A tyrosine on one of the target's strands lies amid the site, offering an aromatic ring with valine and proline side chains nearby. The target is a peptidase S24/S26A/S26B/S26C domain-containing protein from Burkholderiaceae, possibly just one domain of it, and the binder is a nanobody.

Target sequence: MDEFVYVPRYDLQETATGLWPDDEKAKFTMAFRRYWVENYLHARPEDLSVLRVHGDSMYPVLHDGDNILINHAFTSPQDGIYVIRVDGQVLVKRLQRLHGPFLRVISANPDYPPYEVPIEDANDQRGFAVIGRVV

Starting binder: QVKLQQSGGGLVQPGGSLRLSCAASESISTFFLLGWYRQAPGNQRELVATINRGGRTSYADSVKGRFTISRDNAKNTVYLQMNNLEPGDTAVYYCNLLRLGEDPEMGVYWGQGTQVTVSS

The two are predicted to dock like this:
């Protein structure tokens, strides 16, 4: 059993299809100890990606250029910070479940107003999709 | 800057109908999501109905089957048809348009609000 697992690292701002990670080019990989991934994160290495944060919409929680670890096994929208696809764009946002079929999309930076979207099926390339949870 | 002008609304008896309109100063065909919110006194603003670019609609449970959101791209207008109105529908109604692009967080637009009052 290898001591390290290698997680692909992406530098994305948009995708036309929204199929990730299957339709993307990783910039490089980042090494994590297998024990930590499996025993502390309780994650499968194949479900993980690292994404470079672009922009300041999650400032001060996340900064431009930060690397974040994403678990693609968590695509059912719950409260937390997620990577989402909105109209072909890859964004990092806090999601909050509302009553009914709606989610609130929240930026940590107050200069970016929140908005609400309906929960939609995955693979709607022009719609809203949850890609994974930030861990 | 997109400007939204709302019209319709007013006073109606229970069981009655109203149609709200929201006219945009630019084409609505480019917006990711068009929606209607409402806010009753003492309550938080709640999302009532949405229609996306492809025409898919979503409704809050409290209005499903009674309200219908629609749009007319030629008139740059989104509508909310409200049927079988109840006193609990009394609120200020706001249209909301989301345009996502190079700066999607800055593309949230609101109308000025329209009062709807349902009373006998």
């Amino acid at each position: 059993m290898d001591e390290f697992v290698y997680v692909p690292r992406y530098d994305l701002q948009e995708t036309a299809t929204g199929l990730w990670p299957d339709d993307e080019k990783a910039k490089f990989t980042m090494a994590f100890r297998r024990y930590w991934v499996e025993n502390y994160l309780h994650a499968r290495p194949e479900d993980l990606s690292v994404l470079r944060v672009h922009g300041d919409s999650m400032y001060p929680v996340l900064h431009d250029g930060d690397n974040i670890l994403i678990n693609h096994a968590f695509t059912s929208p719950q409260d937390g910070i997620y990577v989402i696809r909105v109209d072909g764009q890859v964004l990092v946002k806090r999601l909050q479940r509302l009553h009914g079929p709606f989610l609130r999309v929240i930026s940590a930076n107050p200069d970016y107003p929140p908005y609400e979207v309906p929960i939609e099926d995955a693979n709607d390339q022009r719609g809203f999709a949850v890609i994974g949870r930030v861990v | 800057q997109v400007k939204l002008q709302q019209s319709g609304g007013g006073l109606v008896q229970p069981g009655g109908s109203l149609r709200l309109s929201c006219a945009a100063s630019e084409s609505i065909s480019t917006f990711f999501l068009l929606g209607w919110y409402r806010q009753a006194p003492g309550n938080q603003r709640e999302l009532v109905a949405t229609i996306n670019r492809g025409g898919r609609t979503s409704y809050a449970d409290s209005v499903k089957g009674r309200f219908t959101i629609s749009r007319d791209n030629a008139k740059n207008t989104v509508y909310l048809q409200m049927n079988n109105l109840e006193p609990g529908d009394t609120a200020v109604y706001y249209c909301n348009l989301l345009r996502l692009g190079e700066d999607p967080e800055m593309g949230v637009y609101w109308g000025q609000g329209t009062q709807v009052t349902v009373s006998s």

Numbering runs sequentially along each chain and follows no antibody scheme. Every structure here, and every gain, loss or tie, is a computational estimate rather than a measurement. Each step makes replacements in the working design, the best binder so far, and is compared with it.

## Step 1: Thr50 and Pro104

Thr50 to Lys in CDR2 is paired with Pro104 to Phe in CDR3. Thr50 only grazes the target's Phe102 and Pro118, and Pro104 has no lasting contact. The predicted outcome for target engagement is a large loss. No reliable pose emerges, and both replacements are dropped. A charge beside nonpolar residues could be responsible, as could extra bulk in the loop.

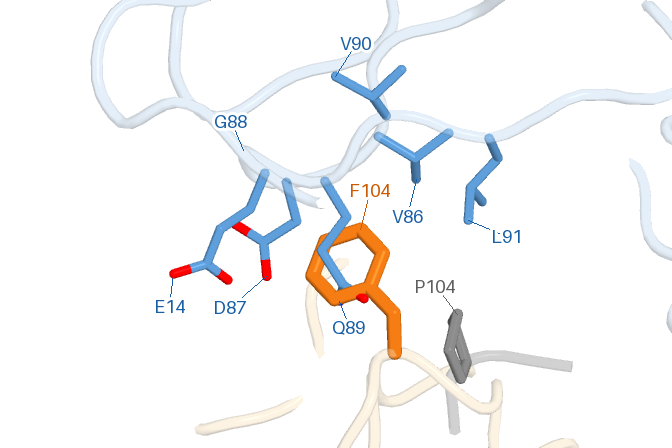
Pro104 to Phe, overlaid on the earlier pose near the target's Gln89 and Leu91, with the old side chain gray, the new one orange and target residues blue. Only one of the repeated predictions is pictured each time, with dashes for its possible hydrogen bonds; some don't hold up in repeat predictions, and the text doesn't count them.

## Step 2: Phe32 and Leu98

The replacements are Phe32 to Leu in CDR1 and Leu98 to Ile in CDR3. Phe32 rests against the target's Val86, Asp87 and Gly127, and Leu98 against its Tyr115. Calculations indicate that the pair strongly disfavors complex formation. The binder cannot be placed with confidence, and the working design stands. Both side chains remain hydrophobic, so shape may matter at one or both positions.

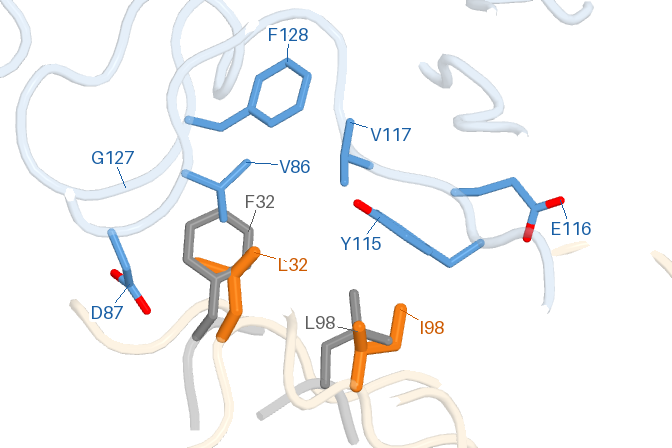
Phe32 to Leu and Leu98 to Ile, with the target's Val86, Asp87, Tyr115 and Gly127.

## Step 3: Leu33 and Tyr59

Leu33 to Trp in CDR1 comes with Tyr59 to Arg in CDR2. Leu33 lies against the target's Val117 and Pro118, while Tyr59 brushes its Pro101 and Phe102. With these in the sequence, predicted affinity is far lower. There is no dependable pose, and neither is kept. Tryptophan may overfill the leucine's space, though the arginine could also be at fault.

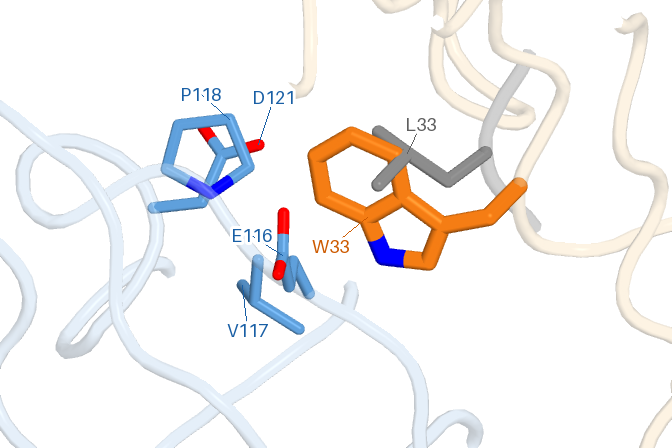
Leu33 to Trp beside the target's Val117 and Pro118.

## Step 4: Arg53

Arg53 to Asn changes a CDR2 residue that forms a salt bridge with the target's Asp87. Modelled binding stays about where it is. Asn53 holds no persistent contact, so the bridge seems to add little, perhaps because pairing the charges barely repays their loss of water. The working design retains arginine.

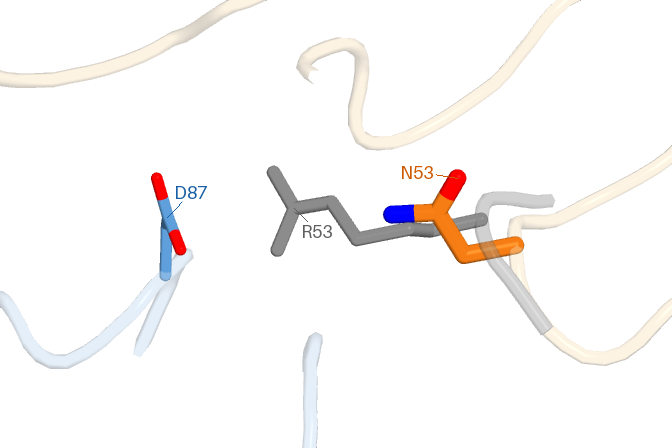
Arg53 to Asn near the target's Asp87.

## Step 5: Ser58

Ser58 to Leu alters a CDR2 residue that sits against the target's Phe102. From what the model says, it likely diminishes binding sharply. No convincing pose remains, and serine stays. Leucine would ordinarily suit an aromatic neighbor, so the likely problem is a lack of room.

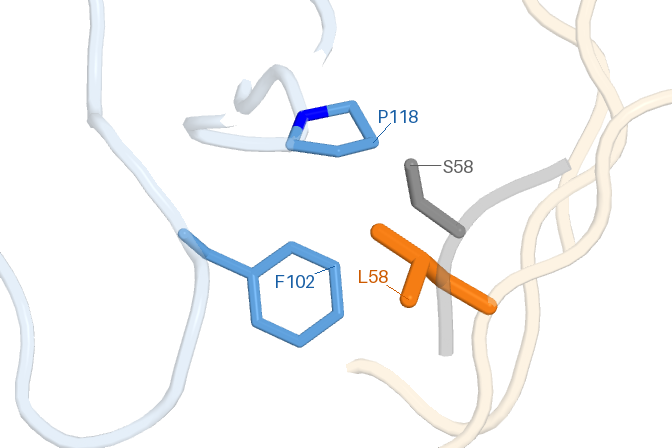
Ser58 to Leu with the target's Phe102 and Pro118.

## Step 6: Asn52 and Pro104

Asn52 to Tyr in CDR2 accompanies Pro104 to Leu. Asn52 lightly touches the target's Glu120, and Pro104 has no regular partner. The computed result for engagement is a heavy loss. The pose is uncertain, and both are discarded. Each adds bulk, but there are no contacts to show which one matters.

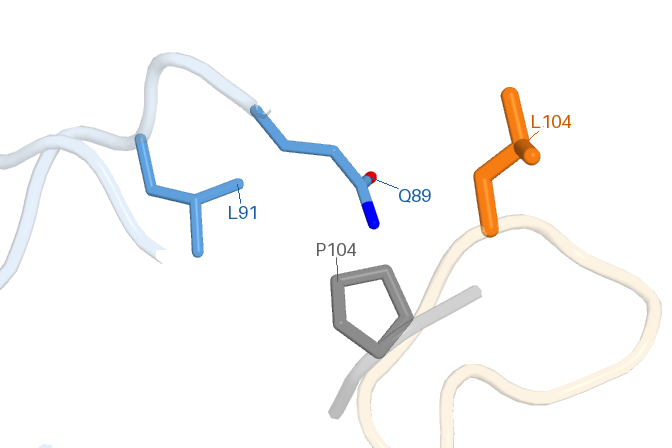
Pro104 to Leu, superimposed on the earlier pose near the target's Gln89 and Leu91.

## Step 7: Val108

Val108 to Gln changes a CDR3 residue that leans on the target's Tyr115. The calculations indicate that it favors complex formation, and it enters the working design. Gln108 forms a hydrogen bond to the backbone of the target's Pro114, which valine's side chain cannot do, and this plausibly explains the gain. Elsewhere, the binder's Asn52 gains a hydrogen bond and its Arg56 a salt bridge, both to the target's Asp121, while Phe32 slips off the target's Val86 and Asp87.

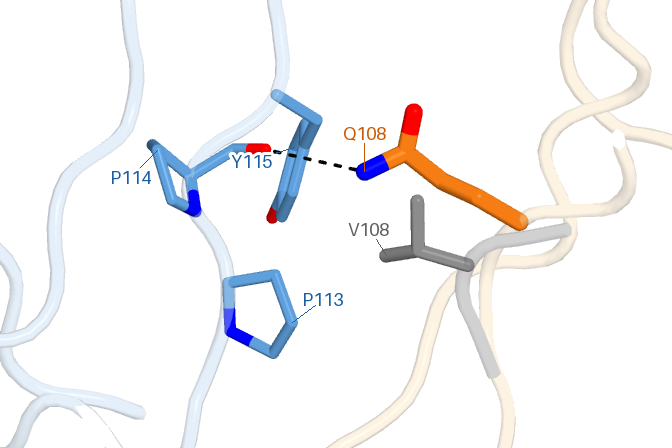
Val108 to Gln alongside the target's Pro113, Pro114 and Tyr115.

## Step 8: Phe32 and Leu98

This step combines Phe32 to His with Leu98 to Phe. Phe32 now lies against the target's Gly127 and Phe128, and Leu98 is still on its Tyr115. Once both are in, affinity is expected to be much lower. The model finds no trustworthy pose, and the pair is set aside. A more polar ring at 32 or a bulkier side chain at 98 could spoil the packing.

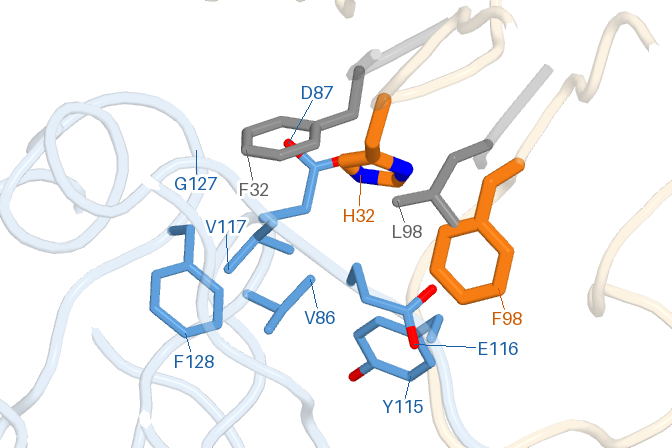
Phe32 to His and Leu98 to Phe, with the target's Tyr115, Gly127 and Phe128.

## Step 9: Ser58 and Leu98

Ser58 to Tyr joins Leu98 to Asn. Ser58 currently contacts the target's Pro118, and Leu98 its Tyr115. Predicted binding goes down steeply. The complex has no well-defined pose, and neither replacement survives. Crowding at 58 would agree with step 5, although a polar amide at 98 may also be a poor partner for the ring.

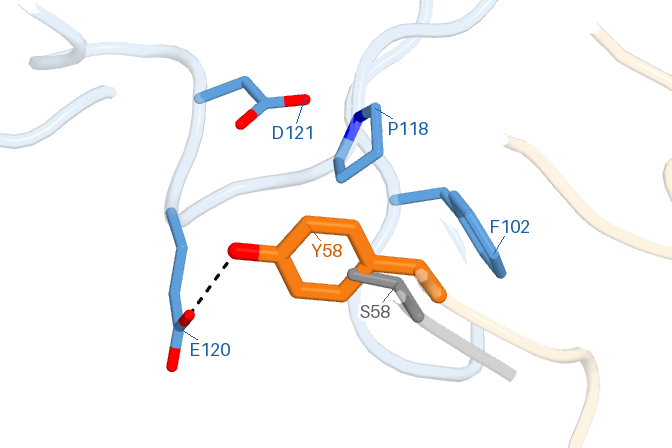
Ser58 to Tyr near the target's Phe102 and Pro118.

## Step 10: Thr50 and Leu98

Thr50 to Ser is tried with Leu98 to Ile. Thr50 skims the target's Phe102 and Pro118, while Leu98 presses on its Tyr115. According to the model, the pair likely weakens binding greatly, so it is not adopted. Ser50 keeps the same light contacts, but Ile98 only grazes the target's Tyr115 and Glu116, and the binder's Asn52 loses its packing on the target's Asp121. Isoleucine branches nearer the backbone and may meet the ring less well, though its effect is not isolated.

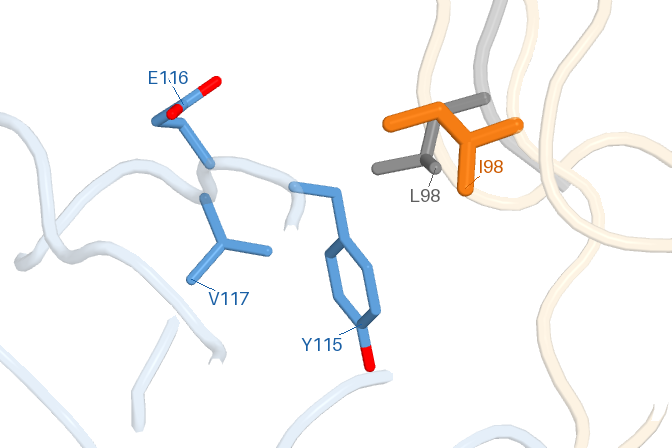
Leu98 to Ile beside the target's Tyr115, Glu116 and Val117.

## Step 11: Gly54

Gly54 to Arg adds a side chain at a CDR2 position with no stable target contact. The predicted outcome for engagement is essentially no change. Arg54 finds no partner either and probably faces solvent. The binder's Arg56 gains a hydrogen bond to the backbone of the target's Glu120, without evident benefit, and glycine stays.

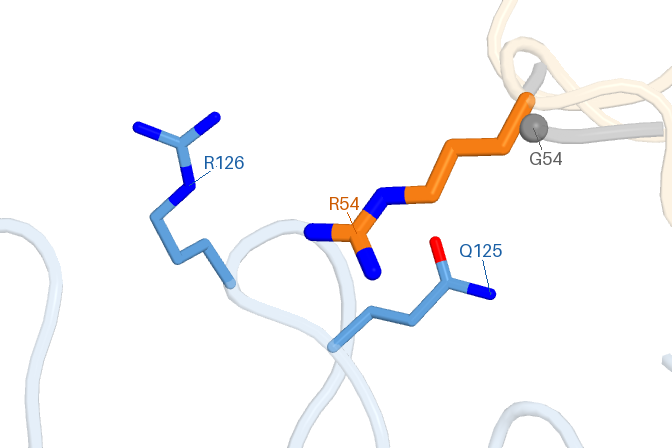
Gly54 to Arg near the target's Gln125 and Arg126.

## Step 12: Leu100 and Met106

Leu100 to Tyr and Met106 to Pro both fall in CDR3. Leu100 touches the target's Val86, Tyr115 and Phe128, while Met106 has no consistent contact. Calculations indicate that together they favor complex formation, and both are carried forward.

The pose shifts. Tyr100 packs against the target's Val86 and Gln89 and hydrogen-bonds to the Val86 backbone, while Pro106 settles on the target's Leu91 and Tyr115. The binder's Phe32 returns to the target's Val86 and Asp87, and Asn52 moves its hydrogen bond from the target's Asp121 to Glu120. Fuller coverage of the nonpolar patch may explain the gain, but neither replacement can be credited alone.

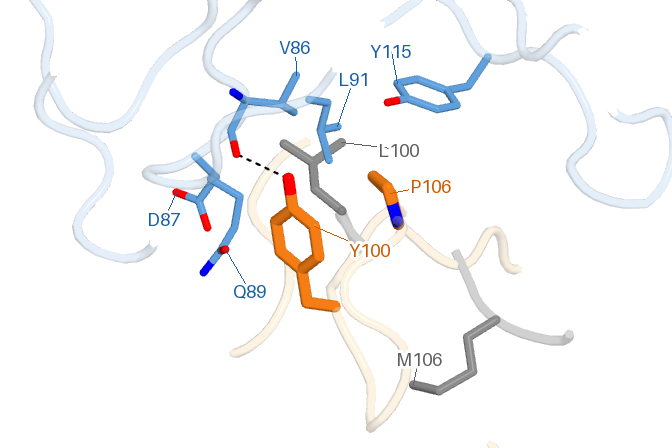
Leu100 to Tyr and Met106 to Pro, with the old binder laid onto the new pose by the target's Val86, Gln89, Leu91 and Tyr115.

## Step 13: Ser58 and Glu105

Ser58 to Trp comes with Glu105 to Arg in CDR3. Ser58 meets the target's Phe102. Glu105 forms a salt bridge with the target's Lys93, hydrogen-bonds to its Ser57 and rests on its Tyr112. With the pair in place, computed affinity is far lower. No credible pose results, and both are dropped. Reversing the charge beside a lysine is a plausible cause, but bulk at 58 might suffice.

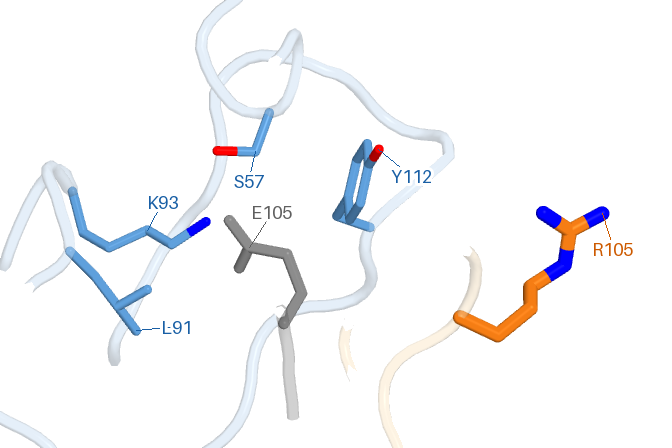
Glu105 to Arg, overlaid on the earlier pose with the target's Ser57, Lys93 and Tyr112.

## Step 14: Asn52

Asn52 to Ala removes an amide that hydrogen-bonds to the target's Glu120. Modelled binding goes down, and asparagine is retained. Ala52 merely brushes that glutamate. CDR3 also loosens, with Tyr100 losing its hydrogen bond and Pro106 and Gln108 losing some packing, which suggests that the amide helps seat the whole binder.

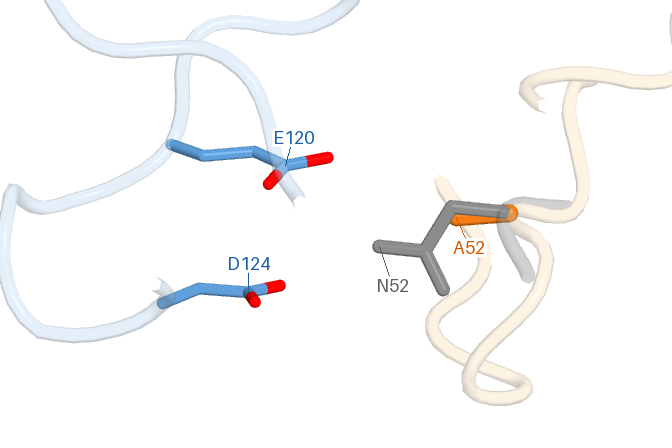
Asn52 to Ala near the target's Glu120 and Asp124.

## Step 15: Phe32 and Arg53

Phe32 to Met is combined with Arg53 to Ser. Phe32 covers the target's Val86 and Asp87, and Arg53 pairs with that same aspartate. The model says these likely diminish binding, and neither is kept. Met32 only grazes the target's Gly127, Ser53 has no steady partner, and the binder's Tyr100 loses its hydrogen bond. Since giving up the salt bridge is neutral in step 4, the missing ring is the likelier cause, though that step uses an earlier design.

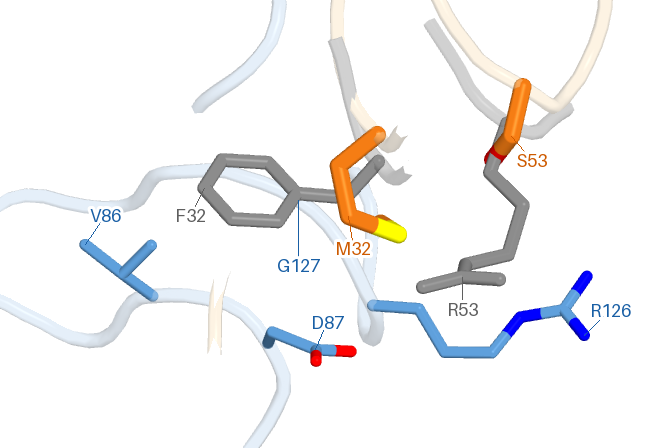
Phe32 to Met and Arg53 to Ser, with the target's Val86, Asp87, Arg126 and Gly127.

## Step 16: Pro104 and Pro106

Pro104 to Gly and Pro106 to Ile replace both prolines of CDR3. Pro104 just reaches the target's Leu91, and Pro106 lies on its Leu91 and Tyr115. The predicted outcome for engagement is an improvement, and both join the working design.

Gly104 keeps the faint contact, while Ile106 packs between the target's Val86 and Tyr115. The binder's Tyr100 trades its hydrogen bond to the Val86 backbone for one from its own backbone to the target's Asp87, and Arg53 gains packing on the target's Arg126. A freer loop may let isoleucine fit the hydrophobic patch, but the two contributions cannot be separated.

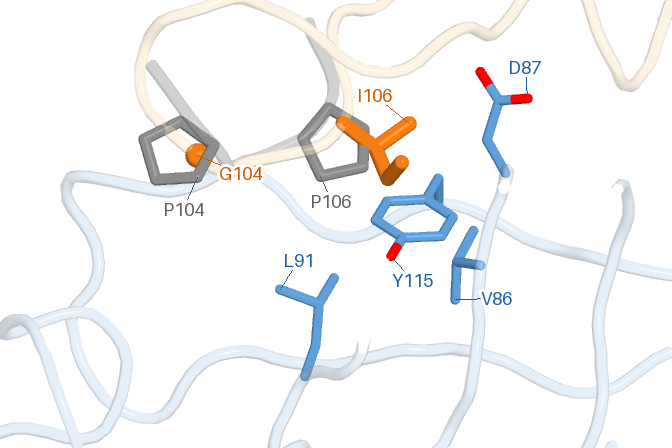
Pro106 to Ile and Pro104 to Gly, with the target's Val86, Leu91 and Tyr115.

## Step 17: Phe32 and Glu102

Phe32 to Arg is paired with Glu102 to Ser in CDR3. Phe32 sits on the target's Val86, Asp87 and Gly127, while the binder's Glu102 has no lasting contact. Calculations indicate that the pair strongly disfavors complex formation, and it is discarded. Arg32 forms a salt bridge with the target's Asp87 as Arg53 loses its own, and Ser102 grazes the target's Gln89. The binder seems to give up aromatic packing merely to exchange one ion pair for another, although the serine may contribute.

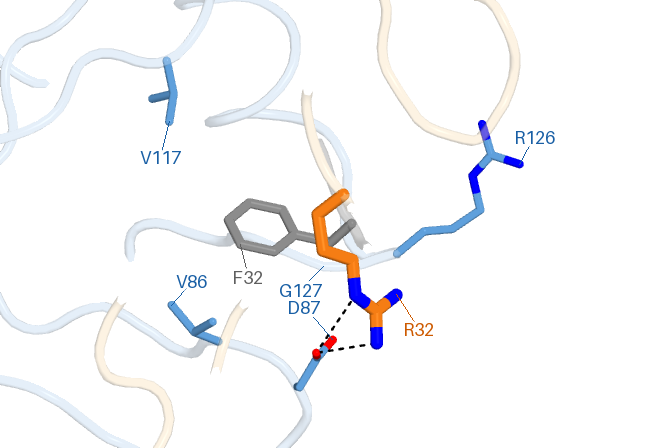
Phe32 to Arg among the target's Val86, Asp87, Arg126 and Gly127.

## What the predictions favor

The best design overall is the one from step 16, carrying Leu100 to Tyr, Pro104 to Gly, Met106 to Ile and Val108 to Gln. Its modelled interface is confident, and it is predicted to bind far better than the start.

Final binder: QVKLQQSGGGLVQPGGSLRLSCAASESISTFFLLGWYRQAPGNQRELVATINRGGRTSYADSVKGRFTISRDNAKNTVYLQMNNLEPGDTAVYYCNLLRYGEDGEIGQYWGQGTQVTVSS

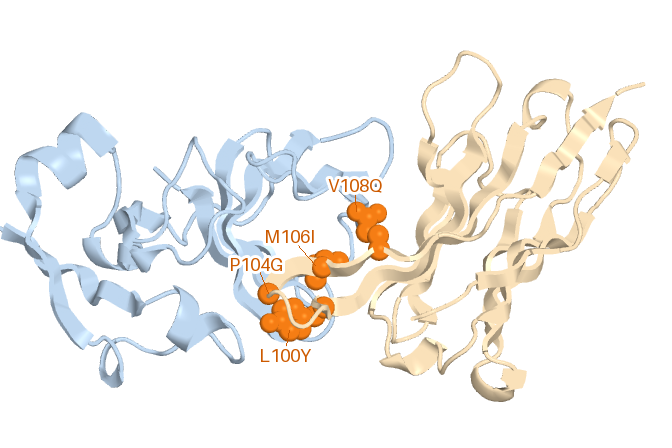
The final complex, with the target pale blue, the binder pale orange and side chains that differ from the start shown as orange spheres.

The predictions favor fitted hydrophobic side chains along the target's strands. The binder's Leu98 and Ile106 meet the target's Tyr115, Phe32 and Ile106 cover its Val86, and Leu33 lies on its Val117 and Pro118. From the framework, Leu47 packs against the target's Phe102.

Around this core, they favor polar groups with definite partners. The binder's Gln108 bonds to the target's Pro114 backbone, Tyr37 to its Glu116 and the Tyr100 backbone to its Asp87, while Glu105 pairs with its Lys93. Asparagine is preferred to alanine at binder position 52, whereas the Arg53 salt bridge appears dispensable when tested alone.

The clearest thing to avoid is bulk at binder position 58. Replacing the binder's Phe32 or Leu98, enlarging its Leu33 or Pro104, and reversing its charge at 105 also look unfavorable, though each is seen only alongside another replacement.